Side-chain preferences of a minibinder against a Pseudonocardiaceae single-stranded DNA-binding protein

An exposed β-sheet is a chemically mixed surface to bind. On the single-stranded DNA-binding protein from Pseudonocardiaceae, the site considered here sets aromatic rings among acidic and basic side chains, with polar loops at its edges. A binder must cover the nonpolar patches while compensating any polar group that it shields from water.

Target sequence: MAIGETTVTVVGNISSEVFMKDTHSGSVAGFWLRSNERRYDKESGEWCNGRSLAVRVSCWRRLAENVRDSLSKGDPVVVSGRLYTTEFVTDGQSRTVTELEAQAVGPNLSWCTSGVQRNPRGRNRPDPGHGVGETAEPAMATASAA

Starting 82-residue minibinder: GPEEEALRGLAFFILFTSPLSAEELLAMKDDEFAAFAGFKKRDVESMSPEKQKALKDAGRDSEPKVMDALAEKIRRVLEAQQ

Computed backbone of the complex, before any changes:
């Protein structure tokens, strides 16, 4: 457990391809997330661009797998996780990257619709009170498991 | 061995979390790359054993030429700091 971490929720769009690497020890995925504010311009009577945020999102394990399988560049998303910066120097110039280690990622249903397929329960085992009539597992998960 | 796996895992992490391409990372000046790699090495060392293992696996399973080149640069610049 860390001390002094900053937990945030960022609403925006996936602005890059989703990179993914599957491994025996767990999966890793990454993408850029951009959040753009809109503001009303009284003189023009129109909405225009405001401030923006760009962050590098990392996802691990099952979250990484589910992001790869569910989301793509352009998709509207909500990401919650730990926010931090990395500073480095190239050609004598200081540069920073804002990084977000995701704890949760989901589609932003204000701008899209999405179906849901629940994760499997892990090990396959009988449930003493289930197995008769379709009550052992959620019907949608069973129908989608193929 | 274990040192090579750790170097490839760190190489993968640097590439994975960097806005720079592999070419740009390999072209960085050695002192600037050493500082960046040292910082990222501390990040990796603070991770859970499971995340460290995933990075090692990812480095092993990624393009060998790129990972080998980055791992060699890491070894060279961090050893020069000793």
């Amino acid at each position: 457990m860390a001390i002094g971490e900053t937990t945030v929720t960022v609403v925006g769009n996936i602005s890059s391809e989703v990179f993914m690497k599957d491994t025996h020890s767990g999966s890793v995925a990454g993408f850029w997330l951009r959040s753009n504010e809109r503001r009303y311009d009284k003189e023009s009577g129109e909405w225009c661009n405001g401030r923006s945020l760009a962050v590098r999102v990392s996802c691990w394990r099952r979250l990484a797998e589910n992001v790869r399988d569910s989301l793509s560049k352009g998709d509207p998303v909500v990401v919650s996780g730990r926010l931090y910066t990395t500073e480095f120097v190239t050609d004598g110039q200081s540069r920073t990257v804002t990084e977000l280690e995701a704890q949760a990622v989901g589609p932003n249903l204000s701008w899209c619709t999405s179906g849901v397929q629940r994760n499997p329960r892990g090990r396959n085992r009988p449930d003493p009170g289930h197995g008769v009539g379709e009550t052992a597992e959620p019907a949608m998960a069973t129908a989608s498991a193929a | 061995g274990p040192e090579e796996e750790a170097l490839r895992g760190l190489a993968f992490f640097i590439l994975f979390t960097s806005p720079l391409s592999a070419e740009e990372l390999l072209a960085m000046k050695d002192d600037e790359f050493a500082a960046f790699a040292g910082f990222k090495k501390r990040d990796v060392e603070s991770m859970s054993p499971e995340k460290q293992k995933a990075l090692k696996d990812a480095g092993r399973d990624s393009e060998p030429k790129v990972m080998d080149a980055l791992a060699e640069k890491i070894r060279r610049v961090l050893e020069a700091q000793q």

Every structure and outcome described here is computed, and none is measured. Each mutant is made from, and compared with, the working design, meaning the best-ranked sequence up to that point.

D43R is predicted to stabilize the complex greatly. Asp43, in binder helix 3, has no steady contact, whereas arginine lies against target Tyr84 and forms salt bridges with Glu99 and Glu101. A long, positive side chain probably suits this acidic patch much better than a short, negative one. The mutant becomes the working design.

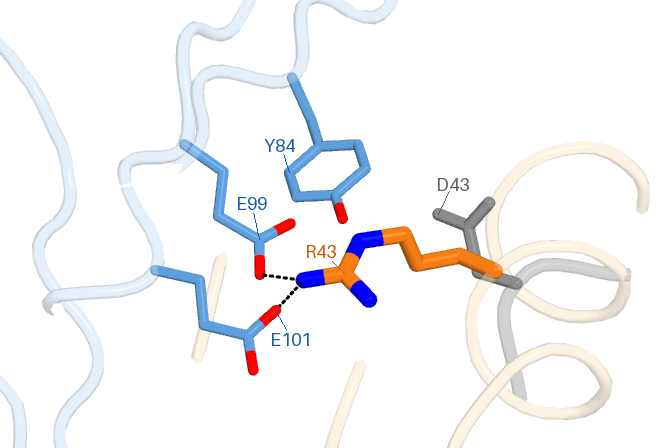
D43R beside target Tyr84, Glu99 and Glu101, with the old side chain gray, the new one orange and target residues blue. In every panel, a dashed line is a polar contact in that particular model; the text follows the consensus of the predictions, so the two can differ.

The double mutant F36L/K53Q is predicted to stabilize the complex further. In helix 3, leucine keeps the phenylalanine's contact with target Phe88 but not with Thr86; in helix 4, glutamine touches target Ser25 as lysine does. Binder Lys40 loses its salt bridge to target Glu99. These contacts do not explain the gain, and neither mutation can be credited alone. Both are carried forward.

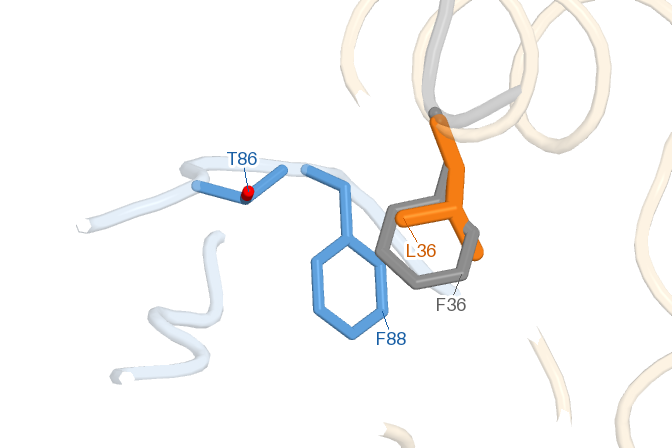
F36L with target Thr86 and Phe88.

M47I is predicted to destabilize the complex. Either side chain in this binder loop rests on target Trp60. Elsewhere the Lys40 salt bridge returns, but binder Phe12 and Phe16 lose packing against target Val28 and Arg56, respectively. The β-branched isoleucine may fit the ring less readily than flexible methionine, shifting the binder. Met47 stays.

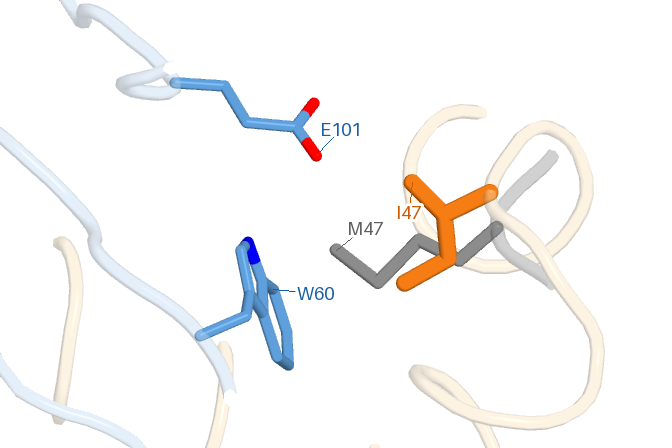
M47I with target Trp60 and Glu101.

Q53E leaves predicted stability essentially unchanged. Glutamine lies against target Ser25, while glutamate only grazes it, which suggests that this contact contributes little. The working design keeps Gln53.

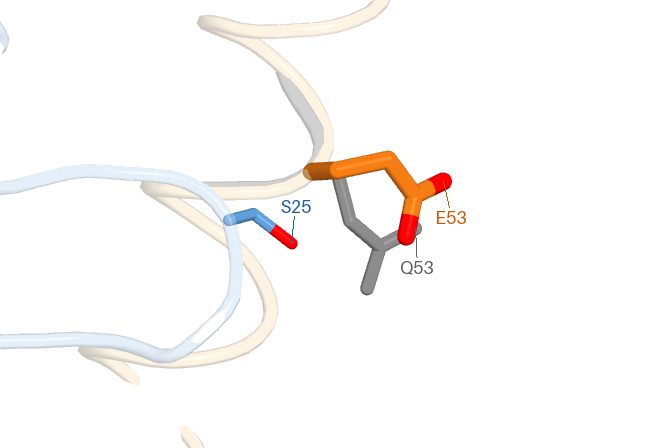
Q53E beside target Ser25.

For K51L, the prediction is a strongly destabilized complex. Lys51, in binder helix 4, both lies on target Trp60 and forms a salt bridge with Glu101. Leucine preserves only the ring contact, and binder Arg43 also loses its bridge to Glu101, although Lys40 regains target Glu99. Leaving the Glu101 carboxylate without these polar partners is the likely cost, and the mutation is dropped.

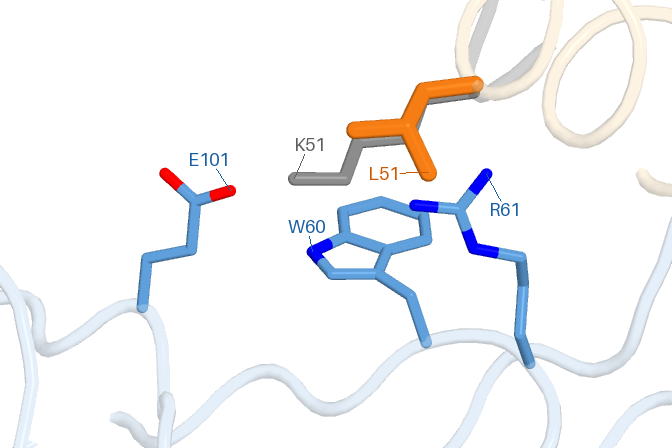
K51L among target Trp60, Arg61 and Glu101.

D57R is predicted to destabilize the complex severely. Asp57, in binder helix 4, sits against target Thr23 and hydrogen-bonds to the backbone and side chain of Ser25. With arginine, the binder cannot be placed reliably, so its new contacts are unknown. Presumably a bulky hydrogen-bond donor cannot replace a compact acceptor at this loop. Asp57 is retained.

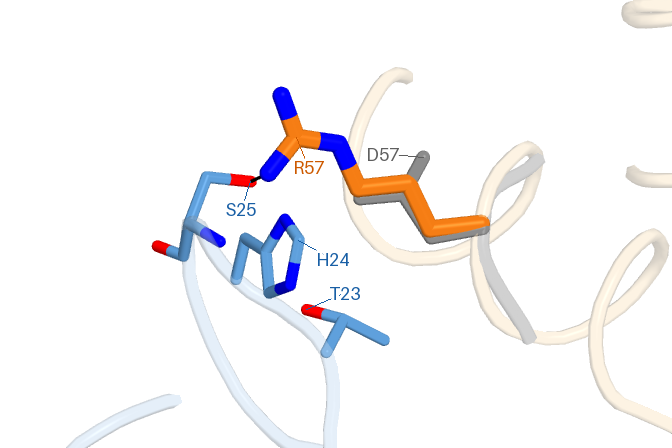
D57R near target Thr23, His24 and Ser25.

With P19V, a large destabilization is predicted. Proline and valine in this binder loop both touch target Trp32 and Val97, so the contacts offer no explanation. One possibility is that the proline ring holds the loop in a shape that fits the sheet. Proline remains in place.

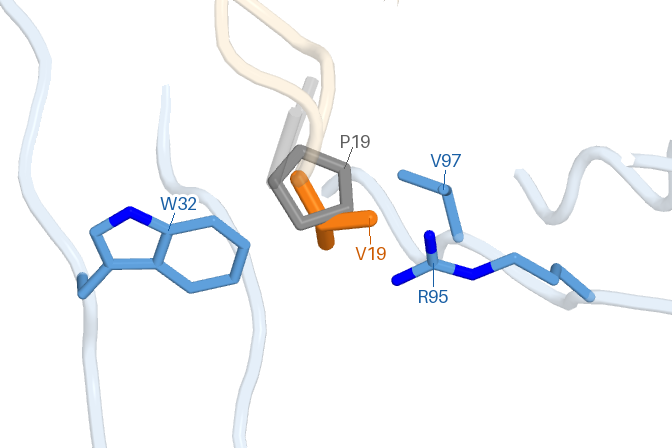
P19V with target Trp32, Arg95 and Val97.

E32Y is predicted to destabilize the complex sharply. Glu32, in binder helix 3, lies along target Val89 and Thr90 and hydrogen-bonds to the backbone of Asp91 and Gly92. The tyrosine mutant yields no trustworthy binding geometry. A carboxylate can accept hydrogen bonds from adjacent backbone amides, an arrangement that a phenol probably cannot reproduce. The glutamate is kept.

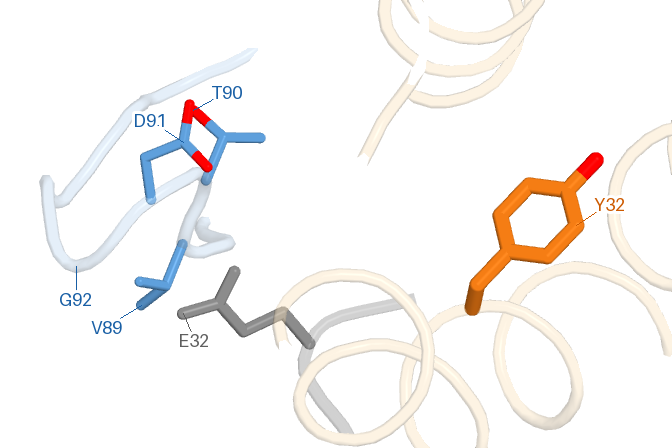
E32Y, laid onto the earlier design's pose, with target Val89, Thr90, Asp91 and Gly92.

F16L/A54T has little net effect on predicted stability. Phe16, in binder helix 1, covers target Phe19, Val28, Ala29, Gly30, Arg56 and Ser58; leucine keeps only the Phe19 contact and a backbone hydrogen bond to Arg56. In helix 4, Ala54 touches just target Ser25, whereas threonine hydrogen-bonds to it and reaches Gly26, Val28 and Trp60. A loss at one position may offset a gain at the other, though contacts also shift at binder Glu32 and Lys40. Neither mutation is adopted.

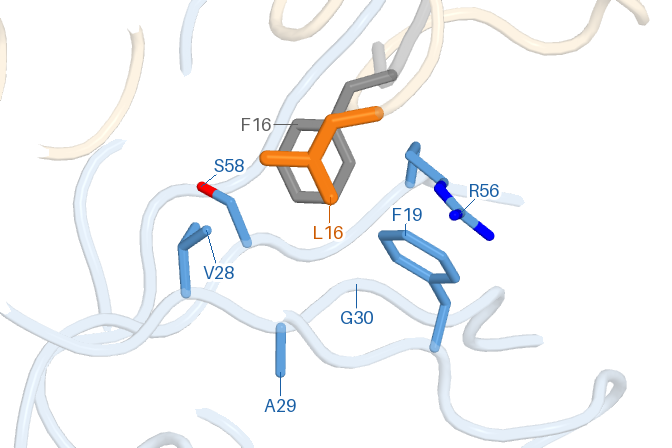
F16L over target Phe19, Val28, Ala29, Gly30, Arg56 and Ser58.

A54I is predicted to stabilize the complex. Isoleucine keeps the alanine's contact with target Ser25 and extends to Gly26, Val28 and Trp60, and binder Lys40 again pairs with target Glu99. The larger hydrocarbon side chain appears to fill space between the target loop and the tryptophan ring. Ile54 joins the working design.

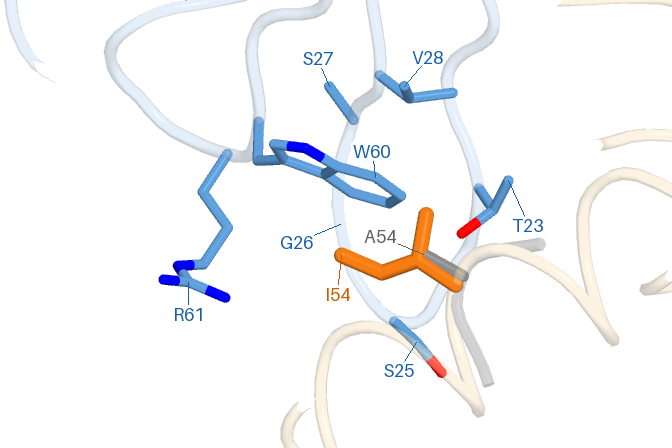
A54I amid target residues including Ser25, Gly26, Val28 and Trp60.

Predicted stability stays about level with D61T. Asp61, in binder helix 4, only skims target Lys21, Asp22 and Thr23. Threonine hydrogen-bonds to Lys21, which also gains contacts with binder Phe12 and Ala58, but binder Asp57 loses its bond to the backbone of target Ser25. The changes may cancel, and the mutation is not kept.

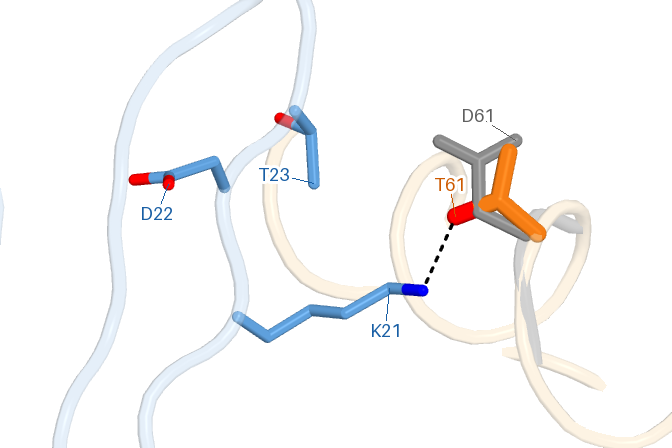
D61T next to target Lys21, Asp22 and Thr23.

T17A/K51Q is predicted neither to stabilize nor to destabilize the complex appreciably. Alanine in helix 1 largely gives up the threonine's contact with target Glu99. Glutamine still lies on target Trp60 and replaces the salt bridge to Glu101 with a hydrogen bond. Set beside K51L, this suggests that a neutral polar partner can suffice, although the accompanying mutation clouds the comparison. The working design is unchanged.

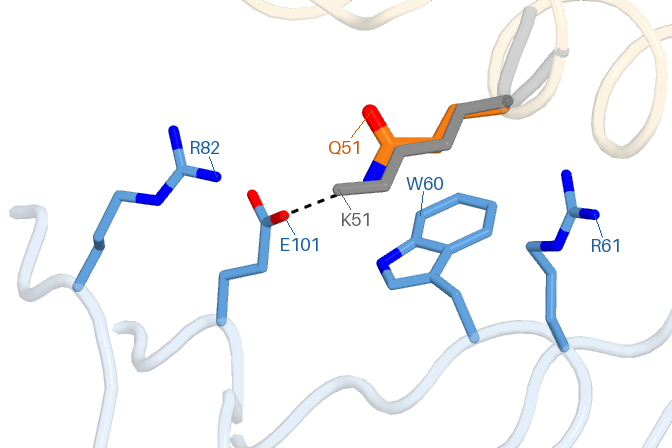
K51Q with target Trp60, Arg61, Arg82 and Glu101.

T17Y is predicted to destabilize the complex greatly. Tyrosine contacts target Ser58 instead of Glu99, and the neighbouring binder Phe16 comes away from target Val28, Ala29 and Gly30. The added ring probably crowds Phe16 off the strand, a loss that a new contact between binder Ala58 and target Lys21 does not appear to repay. Thr17 stays.

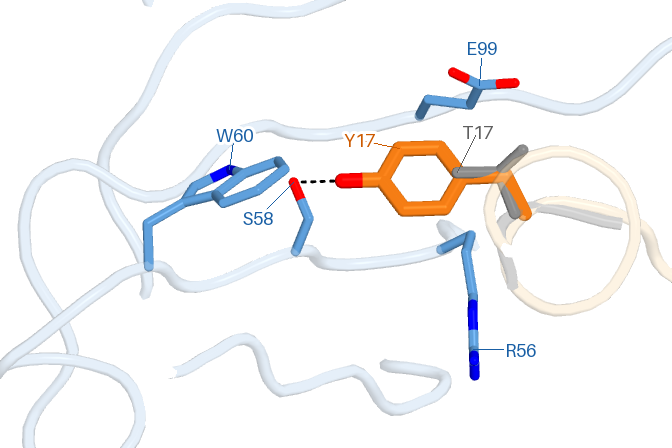
T17Y near target Arg56, Ser58, Trp60 and Glu99.

For I54Q, strong destabilization is predicted. Glutamine still touches target Ser25, Gly26 and Trp60 and adds hydrogen bonds to Arg61 and the Ser27 backbone, but it loses Val28. Binder Glu50 also loses its salt bridge to target Arg61, and Gln53 its contact with target Ser25. The new hydrogen bonds seem a poor exchange for nonpolar packing and an ion pair, and isoleucine is retained.

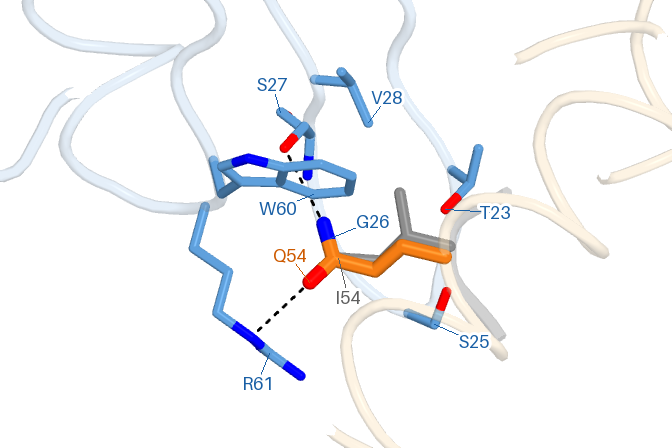
I54Q amid target residues including Ser25, Ser27, Val28, Trp60 and Arg61.

S62A is neutral in its predicted effect on the complex. Serine and alanine in this binder loop both make only marginal contact with target Lys21, so the hydroxyl probably adds little. The mutation is not carried forward.

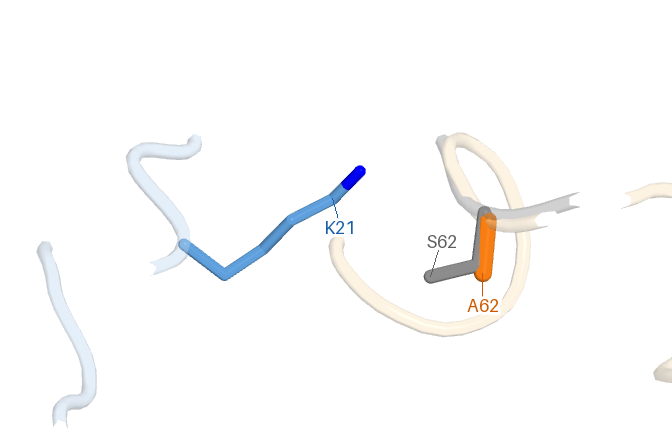
S62A beside target Lys21.

E32L is predicted to destabilize the complex severely. No reliable placement emerges for the mutant. Leucine could in principle mimic the glutamate's packing on target Val89 and Thr90, but its side chain cannot hydrogen-bond to the backbone of Asp91 and Gly92. Together with E32Y, this suggests that those bonds outweigh any repulsion from target Asp91. The binder keeps Glu32.

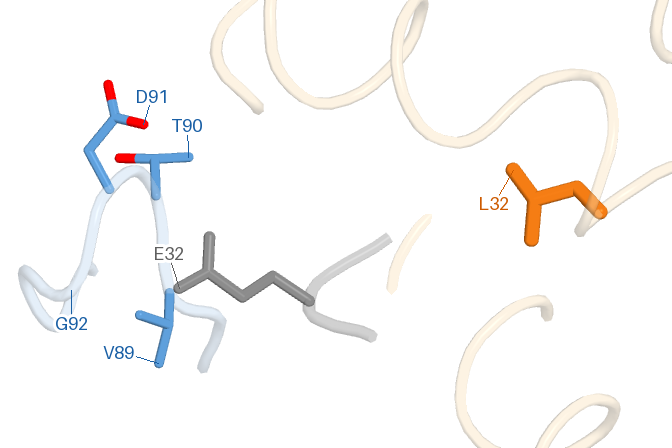
E32L, laid onto the earlier design's pose, with target Val89, Thr90, Asp91 and Gly92.

K40S/S62Y leaves the complex about as stable as before in the prediction. Serine in helix 3 forfeits the lysine's hydrogen bond to target Thr86 and salt bridge to Glu99, while tyrosine, unlike Ser62, reaches target Phe19. Binder Phe13 and Met28 gain contacts with target Glu99 and Phe88, respectively, and binder Glu50 parts from target Arg61. Gains and losses may balance, and neither mutation is kept.

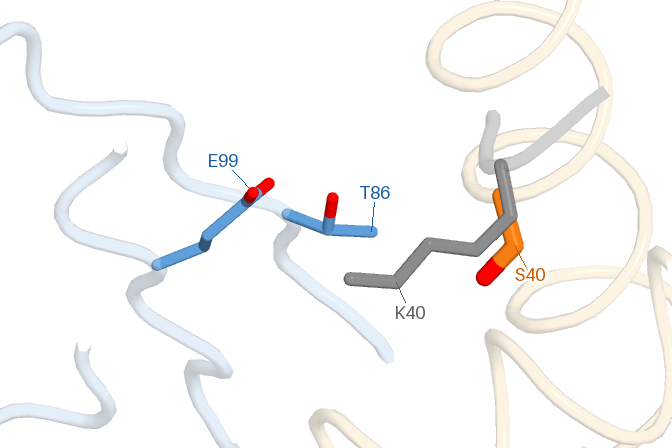
K40S with target Thr86 and Glu99.

The best design overall is F36L/D43R/K53Q/A54I. Its interface is modelled with confidence, and its complex is predicted to be far more stable than that of the starting design.

Final sequence: GPEEEALRGLAFFILFTSPLSAEELLAMKDDEFAALAGFKKRRVESMSPEKQQILKDAGRDSEPKVMDALAEKIRRVLEAQQ

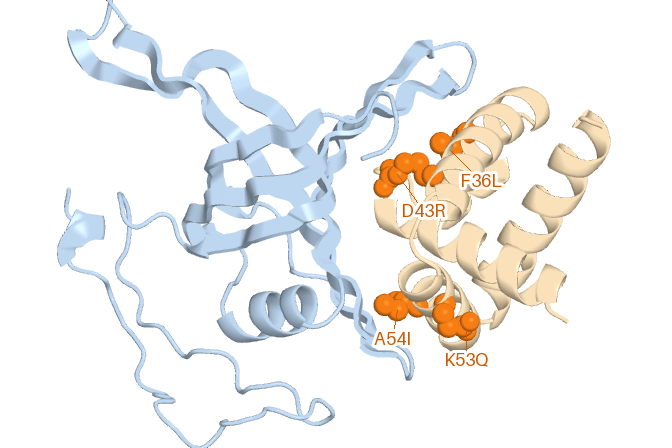
The final complex, with the target pale blue, the binder pale orange and the side chains that differ from the start as orange spheres.

The predictions favor a binder that covers the sheet with nonpolar side chains and anchors the flanking loops with carboxylates. Binder Phe12 and Phe16 cover the region around target Phe19 and Val28; binder Pro19, Leu20 and Leu36 meet target Phe88; and binder Met47, Ile54 and Leu55 gather on target Trp60. Position 54 prefers isoleucine to either alanine or glutamine. The loop anchors are binder Glu32 and Asp57, while target Glu99 and Glu101 are best met by arginine at binder position 43 and a long hydrogen-bond donor at 51. Binder positions 40, 53, 61 and 62 appear more tolerant. The predictions disfavor replacing the anchoring carboxylates with the nonpolar, aromatic or basic side chains tried, removing the polar group at 51, putting a bulky ring at 17, and exchanging Pro19 or Met47 for a β-branched residue.